User: The target is the Extradiol ring-cleavage dioxygenase LigAB LigA subunit domain-containing protein from Chromatiales.

Target sequence: MTRLIELLKRLGADAKLAEVYKRNPQKVMEETGLNKEEMMLLKEGDTKKLKDATGLGSLKKTNIIVKAYDQ

Starting nanobody, numbered sequentially: EVQLQASGGGLVQAGGSLRLSCAASGSDFVVVTWAWYRQSPGKERELVAKSVLDITDYADSVKGRFTISNDAAKNTVDLQMNSLKPEDTAVYYCNARPFAFSGSGPVANSVWGQGTQVTVSS

Folding the sequences together gives this model.
Amino acid sequence: MTRLIELLKRLGADAKLAEVYKRNPQKVMEETGLNKEEMMLLKEGDTKKLKDATGLGSLKKTNIIVKAYDQ
Amino acid sequence: EVQLQASGGGLVQAGGSLRLSCAASGSDFVVVTWAWYRQSPGKERELVAKSVLDITDYADSVKGRFTISNDAAKNTVDLQMNSLKPEDTAVYYCNARPFAFSGSGPVANSVWGQGTQVTVSS
Repeated sequence: MTRLIELLKRLGADAKLAEVYKRNPQKVMEETGLNKEEMMLLKEGDTKKLKDATGLGSLKKTNIIVKAYDQ
Repeated sequence: EVQLQASGGGLVQAGGSLRLSCAASGSDFVVVTWAWYRQSPGKERELVAKSVLDITDYADSVKGRFTISNDAAKNTVDLQMNSLKPEDTAVYYCNARPFAFSGSGPVANSVWGQGTQVTVSS
């Protein structure tokens, strides 16, 4: 889950990455090197499942993007 | 389109330090993957350090001595090289995999900076 955690954190911190992700989520996930399970979790966008799988406390869903925000 | 400019090479005695920098310029892009490669005379170019977002990987020969870091706001990647050895002598190249906002689709080809010579004398 390390790669999924870092992608979620970076999507919350980097507006340019978030915009590119909106346009082509599959390619960003592939470039980040997410495995099949991580891709399915992120595509589903269920923040509760994502919190359970990653341990991240601050997840927010905006449009089709789930992001992590630092406290 | 996206261009890389590397800097920071030079001559240093064994045990010394150098910091390489690489800056990406261009319109409407974000870099997800940065890398530093090096090439010694008569050898193949080899990966030294890689950064995918904030996840780093290093060649075994440089672990604990080199640190890759990126600054997404400035579109830069650095390689801090400590405890340098004569065998670290090489031409160093930065590499990036930018995402462009063009309508033609995903990731453009890898982009390479010009080589910068690092020479470590004994």

Model: All structures and binding outcomes here are computed predictions, not experimental measurements.

User: The first step is V30→K in the nanobody's CDR1, where valine rests against target K16, L17 and V20. What happens?

Model: The variant is predicted to bind worse, and no reliable pose emerges. Lysine probably suits this spot poorly because it brings a positive charge to a hydrophobic patch beside target K16. The starting design remains the parent sequence.

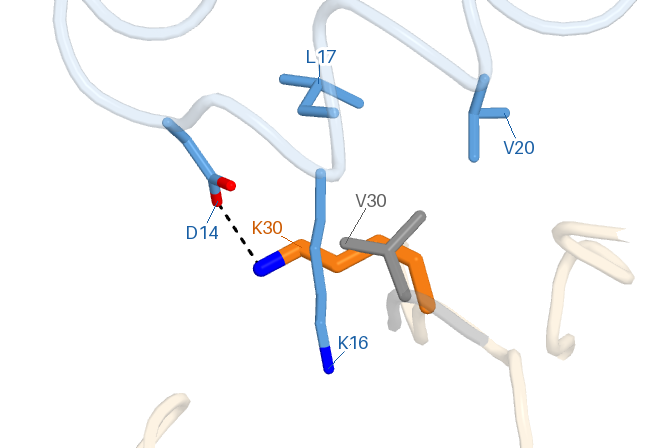
V30→K near target K16, L17 and V20, with the old side chain gray, the new one orange and target residues blue. Dashes in these pictures mark polar contacts in a single prediction; some don't hold up in repeat predictions, and the text doesn't count them.

User: What about V30→W with V31→Y? V30 covers that same patch, while V31 only grazes target R10.

Model: Predicted affinity is lower, so both are dropped. W30 touches only target K16, while Y31 lies against D14, K16, L17 and V20, hydrogen bonding to D14 and the L17 backbone. The pose shifts, and nanobody L53 loses target L7. The larger rings may displace the binder, offsetting their new contacts.

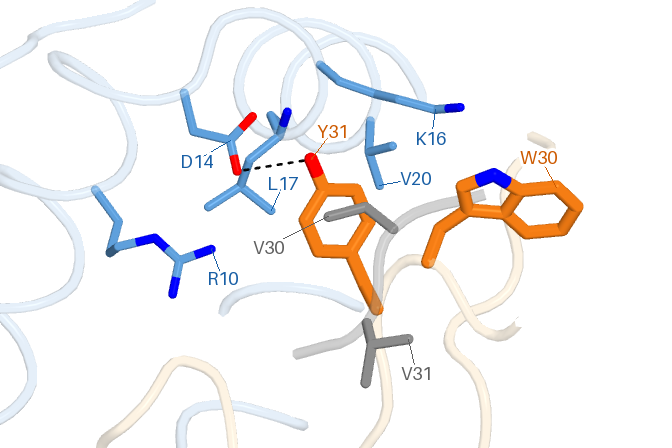
V30→W and V31→Y beside target R10, D14, K16, L17 and V20.

User: Next come V52→T in CDR2 and F101→L in CDR3. The old residues touch target T32 and V20, respectively.

Model: Predicted binding is about the same, and the parent sequence stays. T52 still meets T32. L101 keeps V20, adds target K16 and makes a backbone hydrogen bond to R23. Both replacements seem able to do their predecessors' jobs.

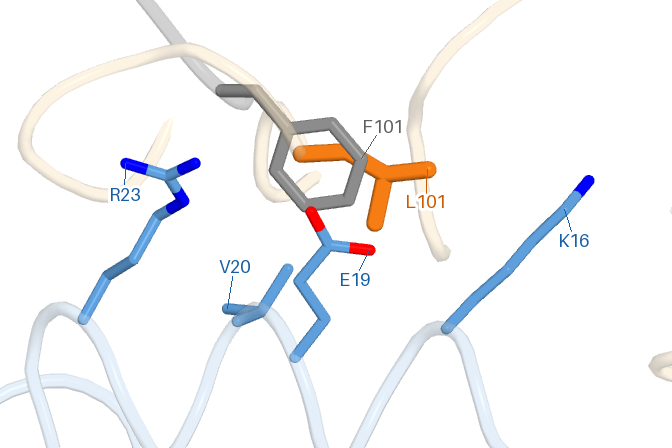
F101→L with target K16, E19, V20 and R23.

User: How do F99→H and P106→L fare in CDR3? F99 nestles among target V20, K27, V28 and E31, while P106 has no lasting contact.

Model: The pair is inferior by the score and is discarded. H99 keeps V20 and K27 and hydrogen bonds to E31, but loses V28. L106 reaches target R23. A smaller, more polar ring may fill the site at 99 less well, though either edit could be responsible.

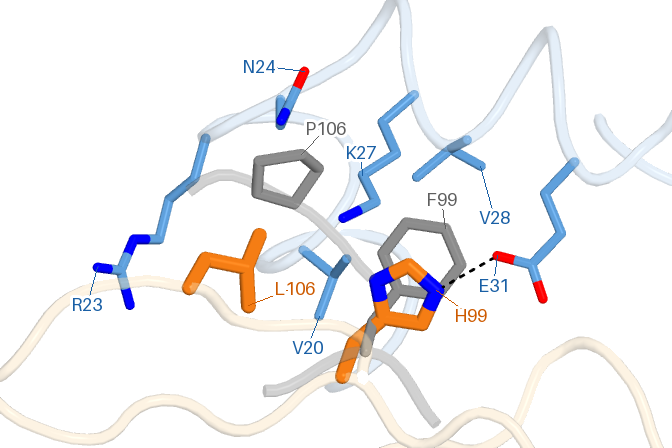
F99→H and P106→L among target V20, R23, N24, K27, V28 and E31.

User: And P98→A with P106→V? Neither CDR3 proline touches the target consistently.

Model: The score is essentially level, so neither is kept. A98 makes no steady contact, while V106 meets target V20 and R23. Elsewhere, nanobody V31 gains a backbone hydrogen bond to target R10, but nanobody T33 loses its bond to E31. Gains and losses may cancel.

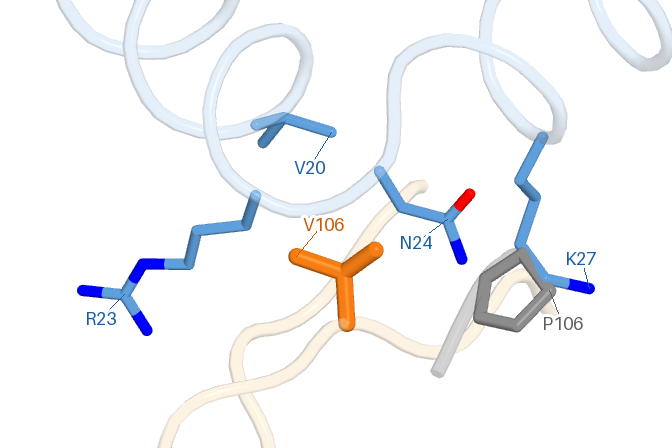
P106→V near target V20, R23, N24 and K27, with the old binder laid onto the new pose.

User: Suppose we make F99→N and F101→R, replacing the phenylalanines that both touch target V20.

Model: This is predicted to impair binding severely, leaving no trustworthy pose, and the parent sequence is unchanged. Polar and charged side chains probably cannot replace the hydrophobic cover over V20, although the two effects cannot be separated.

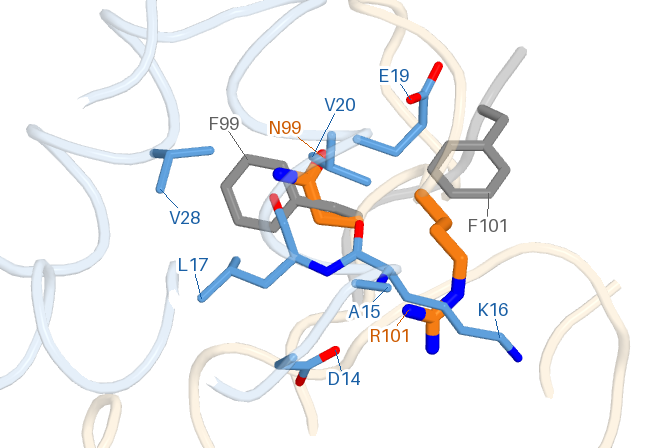
F99→N and F101→R laid onto the earlier design's pose, near target L17, V20 and V28.

User: What if F101→L is paired with P106→V? F101 sits on target V20, and P106 has no steady partner.

Model: This variant is predicted to bind better and becomes the parent sequence. L101 retains V20, and V106 touches target N24. In CDR1, V32 gains target L17 as V30 loses V20. The loop may settle better along the target helix. Each edit appeared earlier in a neutral pair, so neither can take sole credit.

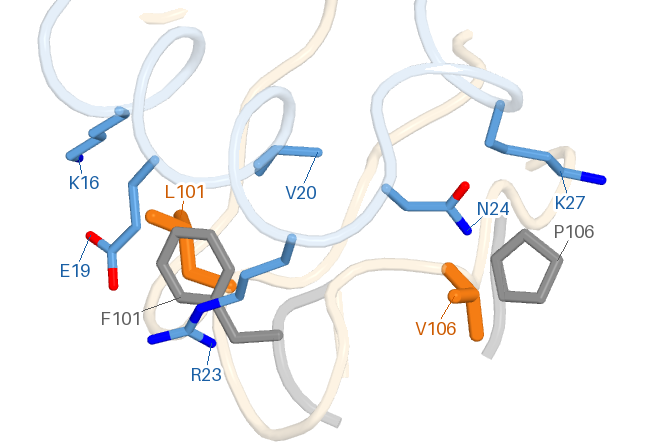
F101→L and P106→V beside target V20, R23, N24 and K27.

User: Now consider V32→S in CDR1 and R97→Y in CDR3. V32 touches target L17, and R97 forms a salt bridge with target E31.

Model: The variant is predicted to bind worse and is set aside. S32 merely brushes target R10 and T32. Y97 still lies against E31 but cannot pair with its charge. Losing the hydrophobic contact, the salt bridge or both is the likely cost.

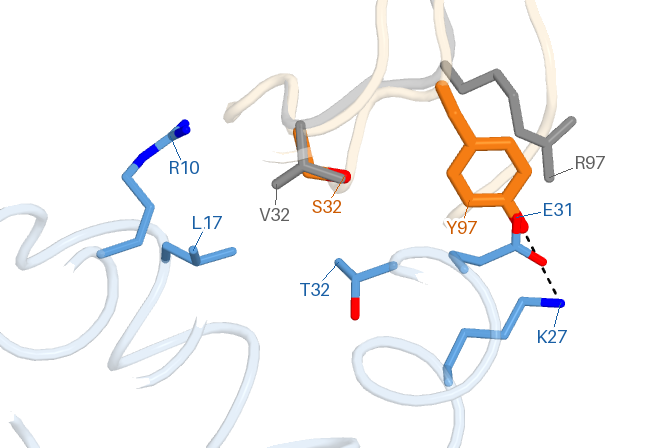
V32→S and R97→Y with target R10, L17, K27, E31 and T32.

User: What does F99→R do alone, given that ring's contacts with target V20, K27, V28 and E31?

Model: Predicted affinity is far lower, with no dependable pose, so F99 stays. Although E31 is nearby, the site apparently needs a nonpolar group against the target's valines, and K27 may repel arginine. A need for hydrophobic bulk also fits the histidine and asparagine results.

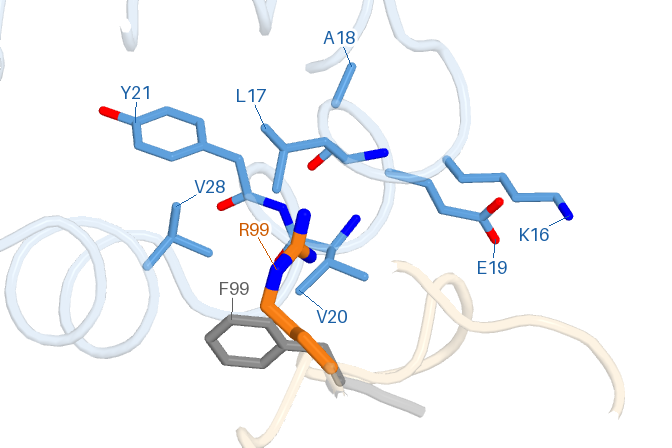
F99→R laid onto the earlier design's pose, near target L17, V20, Y21 and V28.

User: Take R97→G with S104→P. R97 pairs with target E31, while S104 in CDR3 has no regular contact.

Model: These are far inferior by the score, yield no convincing pose and are dropped. Glycine removes the salt bridge, as tyrosine did, along with the side chain's packing. Both edits also alter backbone flexibility, so a distorted CDR3 could contribute.

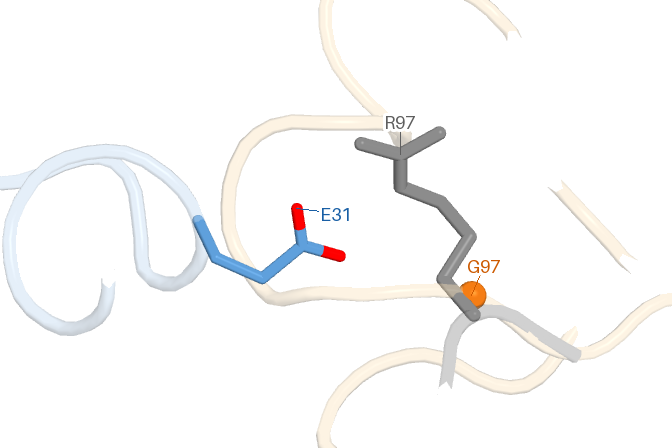
R97→G laid onto the earlier design's pose, beside target E31.

User: How about V52→I and S102→E? V52 rests on target T32, and S102 in CDR3 skims target R23.

Model: Predicted affinity hardly moves, and the parent sequence stands. I52 keeps T32, while E102 finds no stable partner despite the nearby positive charge. Position 52 seems to tolerate similar beta-branched side chains.

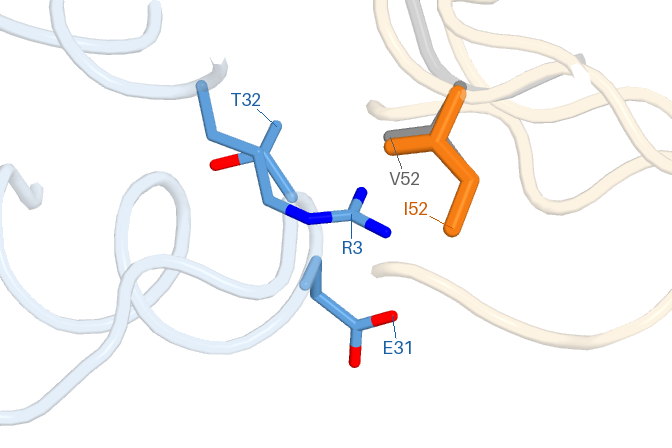
V52→I near target R3, E31 and T32.

User: And S102→N alone, again replacing that faint contact with target R23?

Model: It is predicted to bind about equally well and is not adopted. Like glutamate, N102 makes no persistent contact, suggesting that this side chain contributes little.

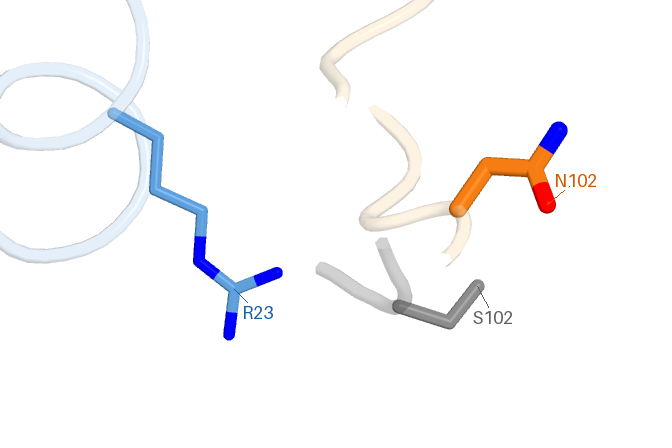
S102→N beside target R23.

User: In CDR2, what about L53→F with D54→S? L53 touches target E6, L7, R10 and T32. D54 forms a salt bridge with R10 but sits near the like charge of E6.

Model: There is no real change by the score, so both are left behind. F53 keeps the leucine's contacts and adds target L17, which nanobody V32 loses. S54 hydrogen bonds to E6, and nanobody D57 gains a salt bridge with target R3. This may amount to an even exchange.

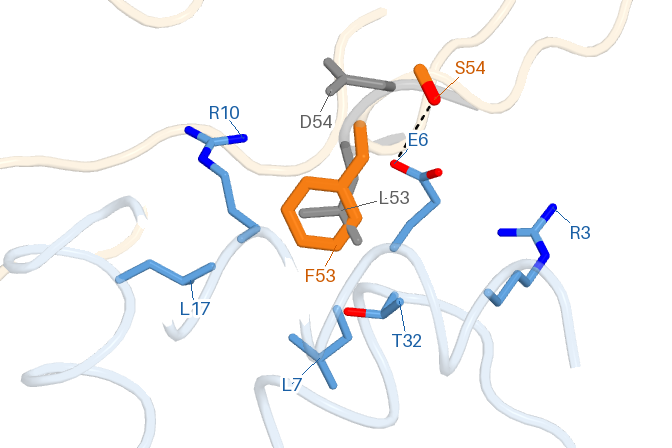
L53→F and D54→S among target R3, E6, L7, R10, L17 and T32.

User: Starting from the same leucine and aspartate contacts, what do L53→I and D54→T give?

Model: Together they are predicted to improve binding, and they enter the parent sequence. I53 holds target E6, L7 and R10 but releases T32. T54 gives up the R10 salt bridge and hydrogen bonds to E6. Relieving repulsion may help, but serine did that too without a net gain. The fit of these branched side chains may matter, though the contacts do not settle it.

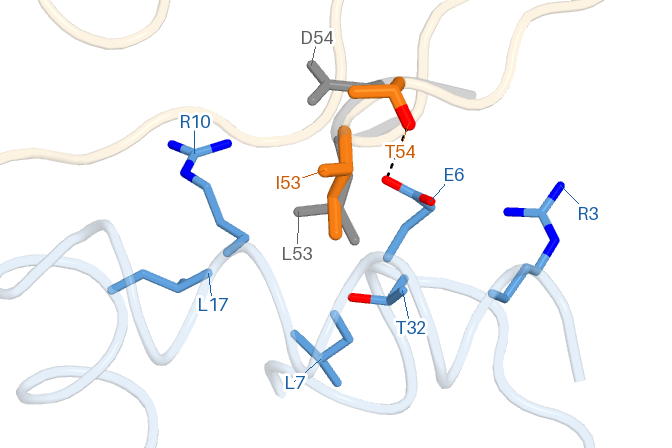
L53→I and D54→T among target R3, E6, L7, R10, L17 and T32.

User: What happens with A108→L in CDR3, where alanine has no steady hold on the target?

Model: Predicted affinity is higher, and the edit joins the parent sequence. L108 lies against target E31, and nanobody V106 gains target R23. The longer side chain probably reaches the nonpolar stem of the glutamate, extending the interface.

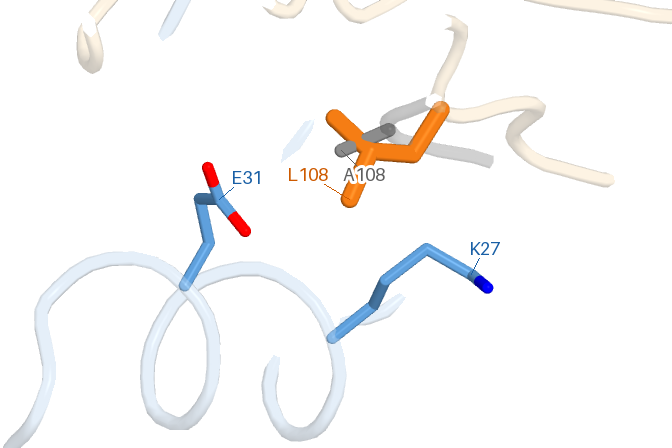
A108→L beside target K27 and E31.

User: What about V52→Q with I55→F in CDR2? V52 meets target T32, and I55 lies against target T2, R3 and E6.

Model: The variant is predicted to bind much worse and is discarded. Q52 hydrogen bonds to the backbone of target E31, while F55 retains only R3. Nanobody I53 loses E6, and V31 loses its backbone bond to R10. The larger side chains may pry CDR2 from its seat, but their shares are unknown.

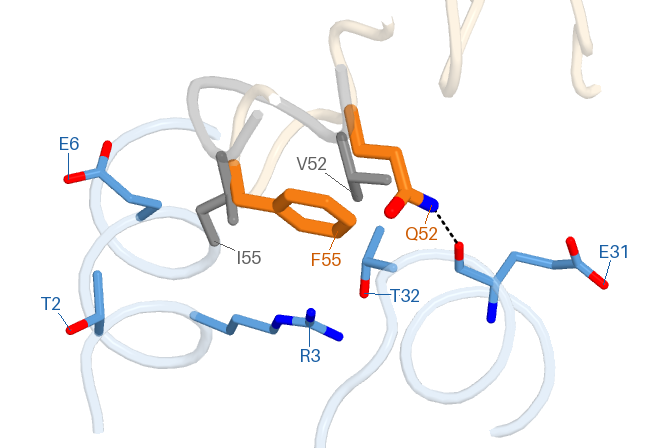
V52→Q and I55→F near target T2, R3, E6, E31 and T32.

User: Which design is best overall?

Model: It carries L53→I, D54→T, F101→L, P106→V and A108→L. It is predicted to bind far better than the start, with a confidently modelled interface.

Final sequence: EVQLQASGGGLVQAGGSLRLSCAASGSDFVVVTWAWYRQSPGKERELVAKSVITITDYADSVKGRFTISNDAAKNTVDLQMNSLKPEDTAVYYCNARPFALSGSGVVLNSVWGQGTQVTVSS

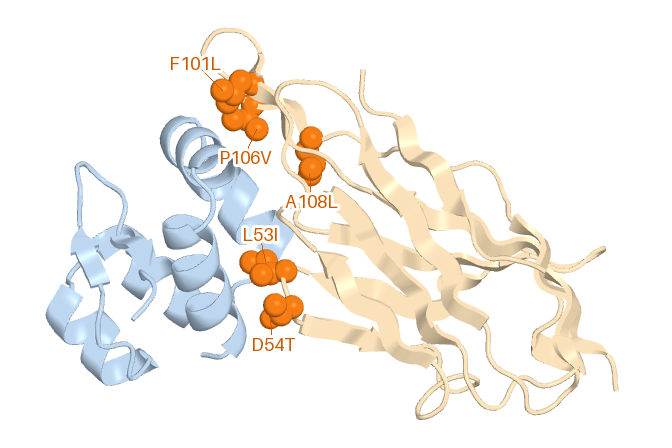
The whole final complex, with the target pale blue, the binder pale orange and side chains that differ from the start as orange spheres.

User: What does this target want from a binder?

Model: The predictions favor hydrophobic cover over target L17, V20 and V28, centered on the nanobody's F99, with V30 and V32 against L17. In CDR3, aliphatic L101 and V106 extend that cover toward target R23 and N24. Target E31 is served by a salt bridge from nanobody R97, a hydrogen bond from T33 and packing from L108.

In CDR2, they favor compact, branched residues: V52 against target T32, I53 and I55 along the first helix, and neutral T54 bonding to target E6. Nanobody position 102 appears tolerant.

They disfavor lysine at nanobody position 30, polar or charged replacements at 99, and pairs of edits that remove R97 or add much bulk at 30 and 31 or at 52 and 55. Extra contacts alone do not ensure better predicted binding.